Substitutions in a minibinder against a Bacillaceae universal stress protein

The binder covered a surface of a universal stress protein from Bacillaceae made mostly of loops, with a short helical stretch and part of a strand. Acidic side chains and arginines lay there among nonpolar ones, including prolines, a valine and a phenylalanine. All structures were computed, and effects on binding were assessed from those predicted complexes rather than measured.

Target sequence: MIKNILLAGDGSQHSLRACEKAVYIAERTDGAEITLIHVVDDLPSRTDVMDEEMNPRDIPDHRKKRVQALINIMEETQVPFHVKHVFGEPGPTIVREANDMGADLVVIGSRGLNQFQQMVLGSVSHKVAKRAKCAVMIVK

Starting binder, 68 residues: NDDGKPLTKKQAKELLDEFYERLEKLKKEGEGGRKKIIEMSKAFIKYAKRRKNKRLYEHFKLALEYYQ

Predicted starting complex, target first:
């Protein structure tokens, strides 16, 4: 039974379609819930680091906004969901989260915001598919 | 500089600027640059700790984790 779904999202069109598929599955599975992981693949700006009102590891709001469309989709459903924003390298971070939470399924777009148009499969989705211990759904 | 006195705000900004300037140069060196970024990050962590700057210490640790 698929109950713990990890959705990886970055705000790309592929991640939007991945979110729709995750919701489709969760809506049809009693007790399913979705965790959206948003991995910020960059270091904080100099300005953010020097902002004494921020924890050095905090994700600035303007970066969190990148996945707001995914959050909006899930908010319009009855599916329980959680959102995590973290700095890190996307592939390894997504795999680590999937393992740590005991995910039954990882749902991820085939390409992200920074992927070359000529690639059949983005580097992040390829790494996740190769290394995750659970089923991985790659959404085109 | 190594006497354990805390960094001033100006000194902290200058240290952070130096880190980012070196980081941008090393990023252009491809895979070989990644190894140098790791070693640089370790040095900056050590210095931030000696100069009692928790904010920069945590930031340079984040940078190390990112590139390892």
């Amino acid at each position: 039974m698929i109950k713990n779904i990890l959705l990886a999202g970055d705000g790309s069109q592929h991640s939007l379609r991945a979110c729709e598929k995750a919701v489709y599955i969760a809506e049809r599975t009693d007790g399913a819930e979705i965790t959206l992981i948003h991995v910020v693949d960059d270091l904080p700006s100099r300005t953010d680091v020097m902002d004494e009102e921020m924890n050095p590891r905090d994700i600035p709001d303007h970066r969190k906004k990148r996945v707001q469309a995914l959050i909006n989709i899930m908010e319009e459903t009855q599916v329980p969901f959680h959102v995590k924003h973290v700095f890190g390298e996307p592939g390894p971070t997504i795999v680590r989260e999937a393992n740590d939470m005991g995910a039954d399924l990882v749902v991820i777009g085939s390409r992200g915001l920074n992927q070359f148009q000529q690639m059949v499969l983005g580097s992040v989705s390829h790494k996740v598919a190769k290394r995750a211990k659970c089923a991985v759904m790659i959404v085109k | 500089n190594d006497d354990g006195k805390p960094l001033t705000k100006k000194q902290a900004k200058e240290l952070l600027d130096e880190f980012y300037e070196r980081l941008e140069k090393l990023k252009k060196e491809g895979e070989g640059g990644r190894k140098k970024i790791i070693e640089m990050s370790k040095a900056f962590i050590k210095y931030a700790k000696r100069r009692k700057n928790k904010r920069l210490y945590e930031h340079f640790k984040l940078a190390l984790e990112y590139y390892q």

The binder's first helix placed Leu16 against target Arg46, Val49 and Met50, and Tyr20 beside target Pro44 and Arg46. Its second helix paired Arg34 with target Glu89, and its third ran along the target loops from Arg55 to Tyr66. This was the initial working design, and each candidate was built from, and compared with, the working design of the moment.

The first candidate combined E65K and Y66E, and the calculation strongly disfavored it. In the third helix, binder Glu65 had formed a salt bridge with target Arg57, while Tyr66 had hydrogen-bonded to target Asp41 and lain against Asp42, Leu43 and Gly88. The model could not place the variant reliably. Each new side chain would have faced its own charge, lysine near arginine and glutamate near aspartate, so repulsion at either site was a plausible cause.

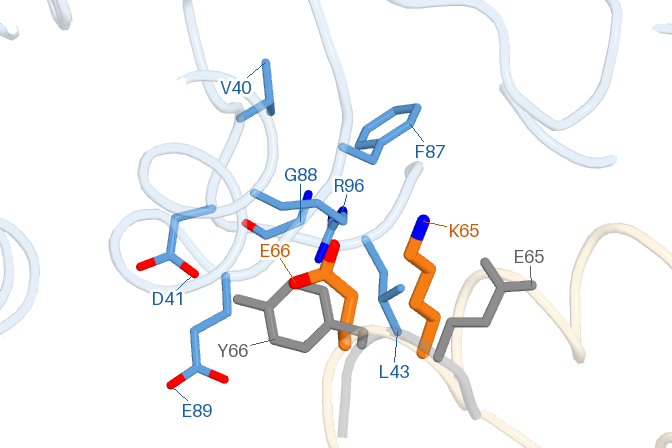
Y66E and E65K laid onto the earlier pose near target Asp41, Leu43 and Glu89, with old side chains gray, new ones orange and target residues blue. Throughout, dashed lines are the polar contacts of just the one model drawn; the description keeps to bonds found in a majority of the models.

R55K with K61M came out ahead in the prediction and became the working design. Binder Arg55 had donated hydrogen bonds to the backbone of target Val49, Asp51, Glu52 and Met54. Lysine kept these except the one to Glu52, stayed against Pro56 and shifted its packing from Glu52 to Val49. Its compact charged tip may have suited this cluster of carbonyls. Binder Lys61 had only grazed target Arg57, and methionine made no lasting contact, though it removed a positive charge near that arginine. Either substitution could have supplied the gain, which came although binder Glu58 lost its salt bridge to Arg57 and Tyr66 its bond to the Asp41 backbone.

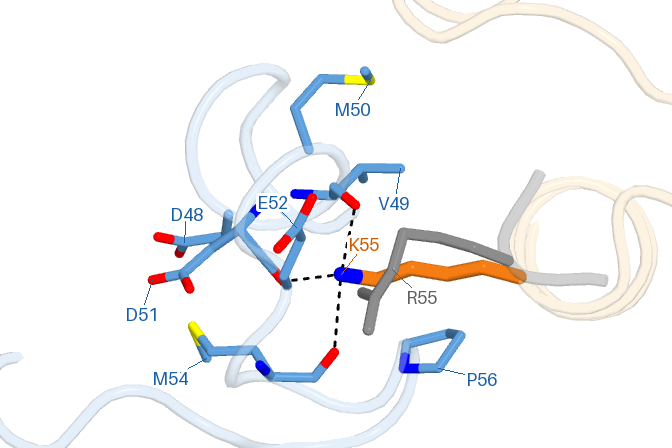
R55K beside target Val49, Asp51, Glu52, Met54 and Pro56.

Pairing L16M with Y66F made the binder far less likely to bind, by the model. Binder Phe66 kept the tyrosine's packing and also reached target Phe87, but without a hydroxyl it lost the hydrogen bond to Asp41. Binder Met16 still touched target Val49 and Met50 but no longer Arg46. Elsewhere, binder Leu62 gained target Leu43 and Lys55 lost its packing on Val49. The missing hydroxyl was an appealing explanation, although the methionine may have shared the cost.

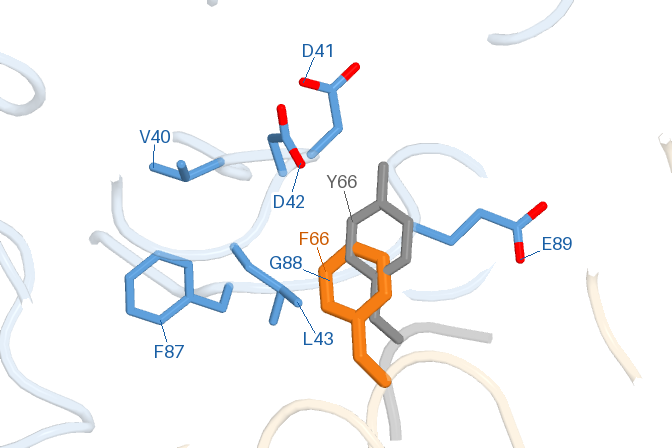
Y66F beside target Asp41, Asp42, Leu43, Phe87 and Gly88.

K54R and Y66Q together were predicted to be strongly deleterious, and no dependable pose emerged. Binder Lys54 had made no regular contact with the target, so suspicion fell mainly on position 66. Glutamine can form hydrogen bonds but lacks the reach and flat ring that tyrosine had laid against target Asp42, Leu43 and Gly88. Taken with the phenylalanine result, this suggested that the site wanted ring and hydroxyl together.

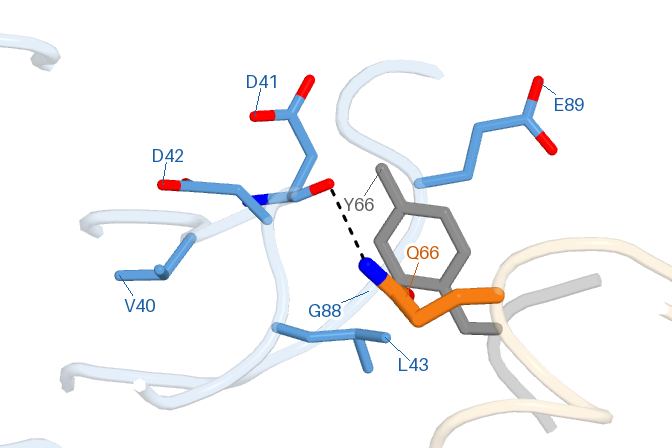
Y66Q beside target Asp41, Asp42, Leu43 and Gly88.

The candidate carrying Y20V and E65Q fell far behind in the prediction. Binder Tyr20 had hydrogen-bonded to the backbone of target Pro44 and rested on Arg46, and a short, nonpolar valine could hardly do the same. Glutamine at binder position 65 kept the size of glutamate but not the charge that had paired with target Arg57. With the new complex too uncertain to interpret, the two possible losses could not be separated.

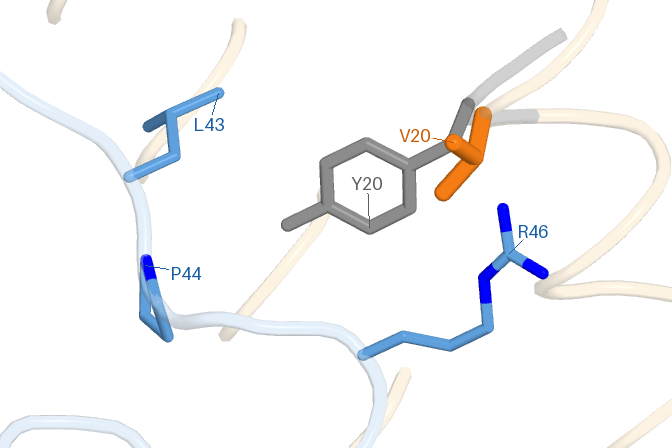
Y20V near target Leu43, Pro44 and Arg46.

A12M with L62Y was heavily disfavored by the calculation. Binder Ala12, in the first helix, had only brushed target Met50, whereas Leu62 had sat in the middle of the interface against target Pro44, Arg57 and Phe87. The variant found no convincing placement. A tyrosine may have been too bulky for that space, though the longer side chain at position 12 could also have interfered.

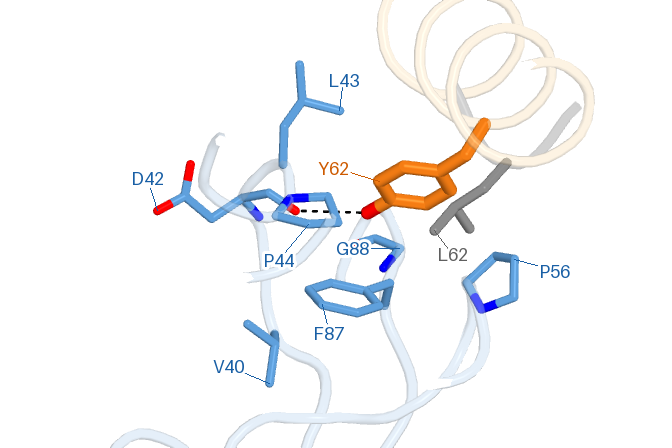
L62Y among target Leu43, Pro44, Pro56 and Phe87.

Next came K55H and L56V, a pair predicted to be deleterious. Binder His55 still touched target Pro56 but made none of lysine's backbone hydrogen bonds, probably because it is shorter and usually uncharged. Val56 gave up the marginal contact that binder Leu56 had with target Val49. Changes spread further: binder Lys27 gained a salt bridge to target Asp42 and the first helix found new packing on Val49 and Met50, but Leu16 left Arg46, Tyr20 lost its bond to Pro44 and Arg34 parted from Glu89.

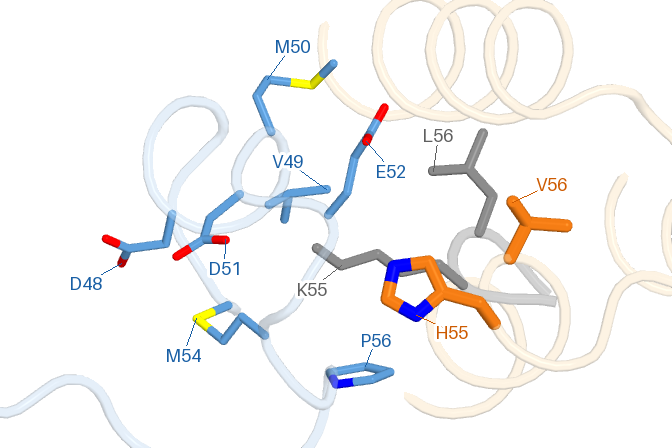
K55H and L56V near target Val49, Asp51, Met54 and Pro56.

With K55P and E65M, the model rated binding much less likely and could not settle on a complex. Proline has no donor to offer the target carbonyls that binder Lys55 had engaged, and it can distort a helix. Methionine at binder position 65 could not form the salt bridge to target Arg57. Either defect might have been enough.

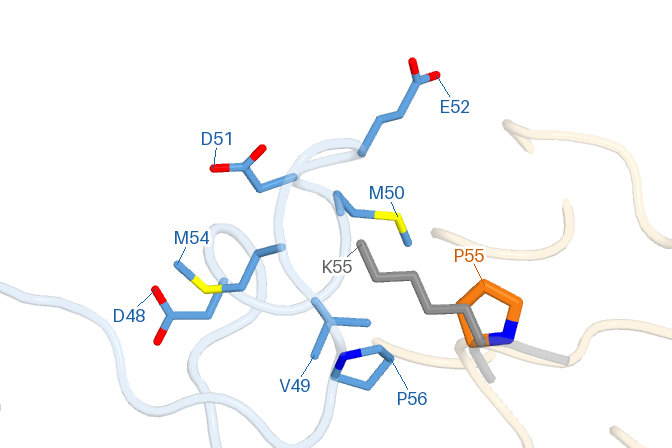
K55P beside target Val49, Asp51, Met54 and Pro56.

Y20F combined with E65N also finished far behind in the prediction, without a trustworthy pose. Phenylalanine retained the ring of binder Tyr20 but not the hydroxyl available to the backbone of target Pro44. Asparagine was shorter than binder Glu65 and offered target Arg57 no charge. Because both changed at once, the candidate did not establish that the hydroxyl itself was essential.

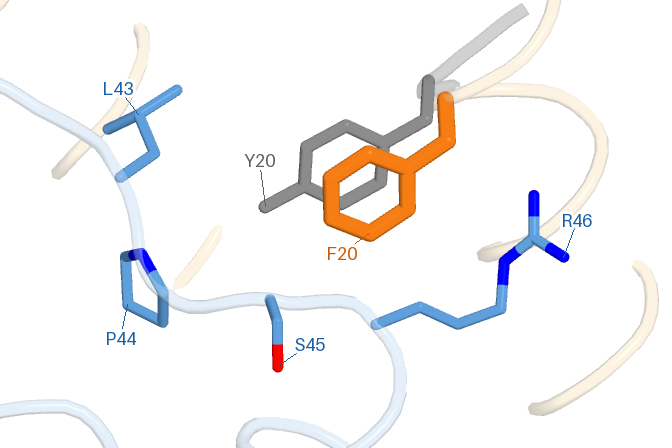
Y20F near target Leu43, Pro44, Ser45 and Arg46.

The calculation strongly disfavored E21Q with A63L. Binder Glu21 had been only at the fringe of target Arg46, while Ala63 had packed directly on target Leu43. No reliable structure was available to show what happened. Where an alanine already touches the target, a leucine can push the surfaces apart, which seemed likelier than a large penalty for neutralizing a peripheral glutamate.

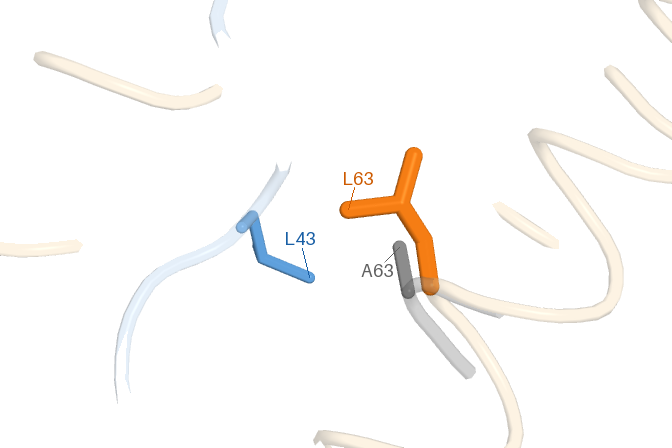
A63L next to target Leu43.

L16F and E65D were predicted to be severely deleterious as a pair, and the binder's position became uncertain. Binder Leu16 had fitted against target Arg46, Val49 and Met50, where a rigid phenyl ring may have been too large. Aspartate preserved the charge of binder Glu65 but may have fallen short of target Arg57. Every candidate altered at position 65 had fared badly, though always alongside another change at the interface.

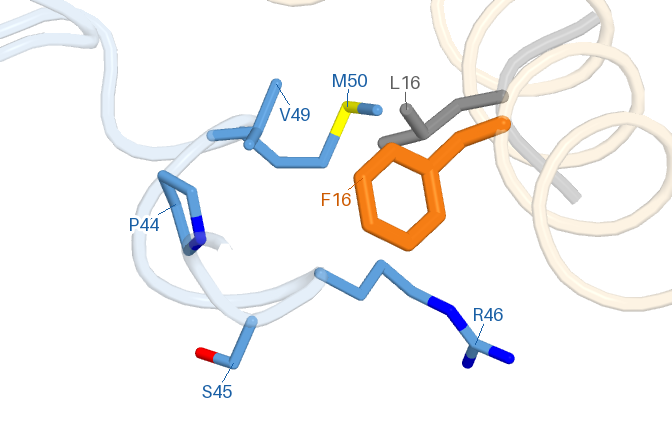
L16F beside target Arg46, Val49 and Met50.

Q11E with K27S was predicted to be neutral, and the working design stayed as it was. Neither of these first-helix binder positions held a consistent target contact before or after. The pair made the binder more negative, so a modest shift in charge away from the interface appeared to matter little.

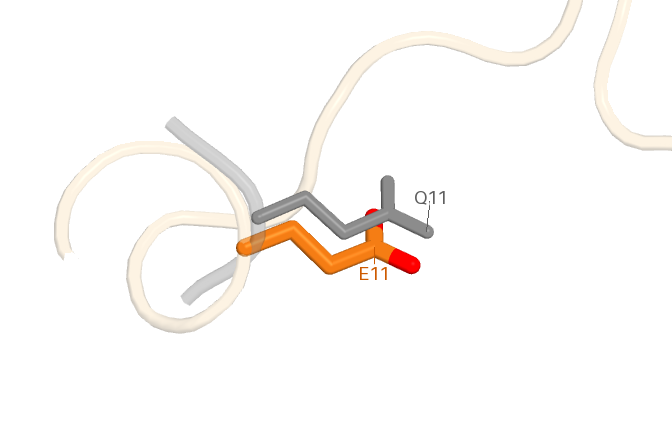
Q11E, with no target residue close enough to be drawn.

A candidate with K13E and K55R came out behind in the prediction. Binder Lys13 had scarcely touched target Met50, whereas glutamate packed on it and formed a salt bridge with Arg46. Binder Arg55 regained the backbone bond and packing at target Glu52 but lost lysine's packing on Val49 and Pro56, and binder Glu58 paired with target Arg57 again. The added polar contacts evidently brought no net benefit. The result was consistent with lysine fitting position 55 better, although K13E may have carried its own cost.

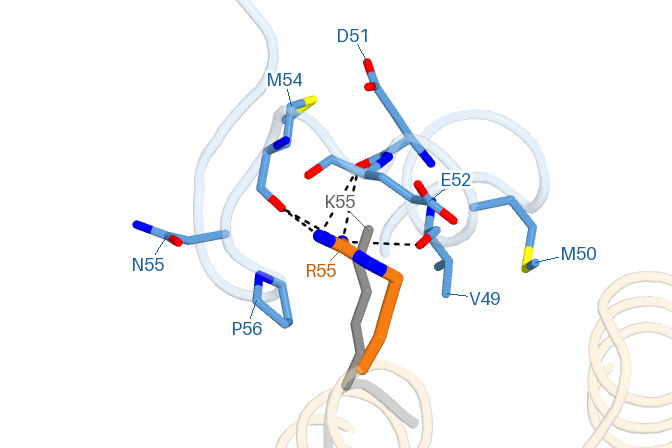
K55R beside target Val49, Asp51, Glu52, Met54 and Pro56.

H59F with L62I made the binder far more likely to bind, by the model, and this candidate became the working design. Binder Phe59 kept histidine's contacts with target Pro44 and Val49 and extended to Pro56. Binder Ile62 stayed on target Pro44 and Arg57 and exchanged Phe87 for Pro56. In addition, binder Glu58 recovered its salt bridge to Arg57 and Tyr66 reached target Glu89. Replacing a polar ring with a hydrophobic one, beside a reshaped aliphatic neighbor, probably covered the valine and prolines more completely, but the credit belonged to the pair.

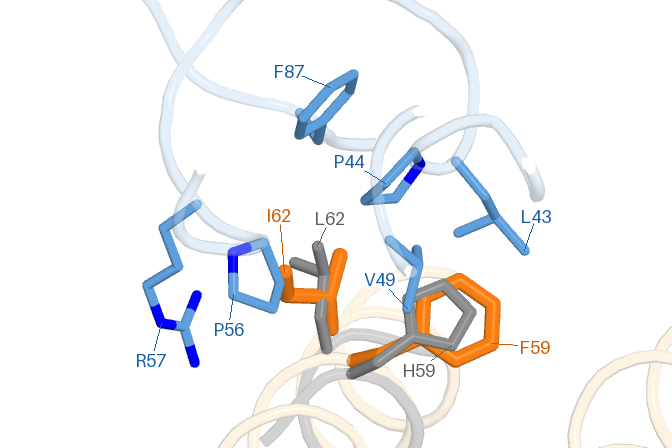
H59F and L62I against target Pro44, Val49, Pro56, Arg57 and Phe87.

Y20E and M61K were then disfavored by the calculation. Binder Glu20 formed a salt bridge with target Arg46 but gave up tyrosine's packing there and its hydrogen bond to Pro44. Lys61 put a positive charge close to target Arg57, which methionine had merely skimmed. Binder Phe59 gained target Leu43, while Lys55 lost its packing on Val49. The new salt bridge apparently did not repay the missing tyrosine, the repulsion, or both.

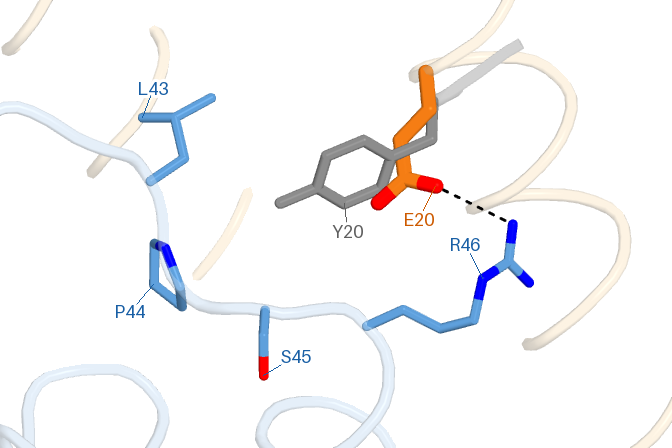
Y20E near target Leu43, Pro44 and Arg46.

A12L with E31P came out about level in the prediction and was not kept. Binder Leu12 packed on target Met50, which alanine had hardly reached, and position 31 in the second helix remained clear of the target. Binder Tyr20 gained target Leu43, but Leu16 lost Arg46 and Met50, and Tyr66 lost Asp42. Packing seemed to have been redistributed rather than improved.

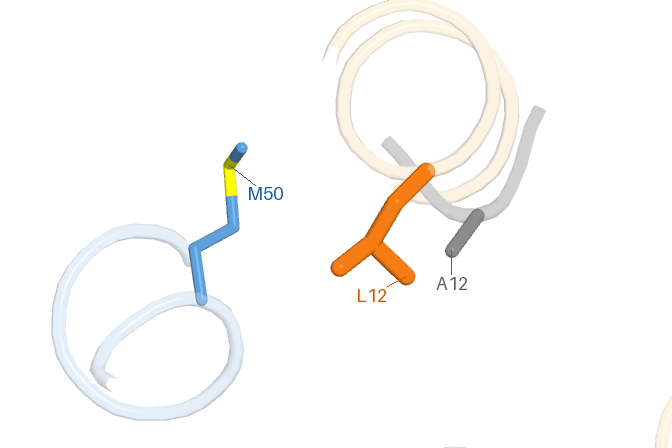
A12L next to target Met50.

Combining A12L with N53S left the binder about as likely to bind, by the model. Binder Leu12 again met target Met50 and Tyr66 again lost Asp42, while position 53, in a binder loop, had no stable contact with either side chain. Both leucine candidates suggested that position 12 had room for a larger residue but gained little from it.

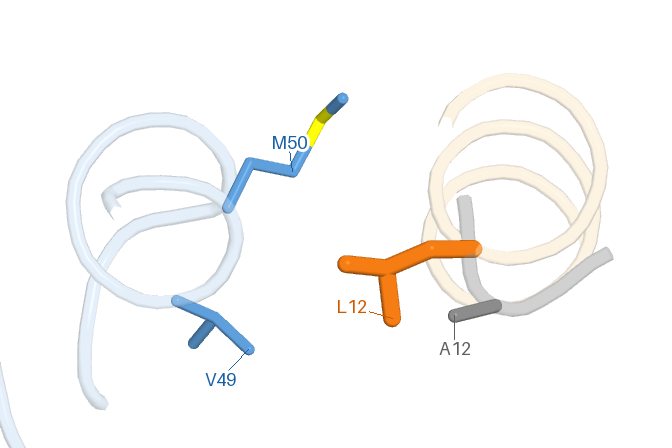
A12L near target Val49 and Met50.

The best design overall was therefore the one carrying R55K, H59F, K61M and L62I. It came out far ahead of the start in the prediction, with a confidently modelled interface.

Final sequence: NDDGKPLTKKQAKELLDEFYERLEKLKKEGEGGRKKIIEMSKAFIKYAKRRKNKKLYEFFMIALEYYQ

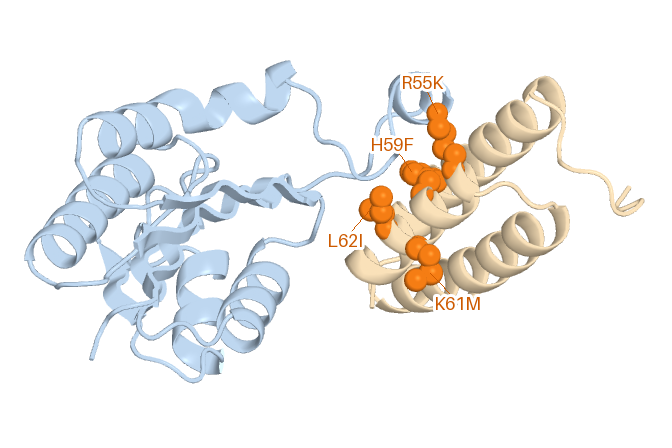
The whole final complex, with the target pale blue, the binder pale orange and side chains that differ from the start as orange spheres.

The predictions favored a binder that covered target Pro44, Val49 and Pro56 with closely fitting hydrophobic side chains, here Phe59 and Ile62, flanked by Leu16 on target Met50 and a small Ala63 on target Leu43. Around this core they favored binder Lys55 donating to the backbone of the target's Val49 to Met54 stretch, and tyrosines at binder positions 20 and 66 that both packed and hydrogen-bonded, to target Pro44 and Asp41 respectively. The preferred design held Glu58 and Glu65 against target Arg57, with an uncharged residue at 61. Since substitutions were always paired, these individual preferences remained inferences. The calculations argued against aromatic bulk at binder positions 16 and 62, enlarging Ala63, replacing either tyrosine or Glu65, putting histidine or proline at 55, and placing positive charge beside target Arg57.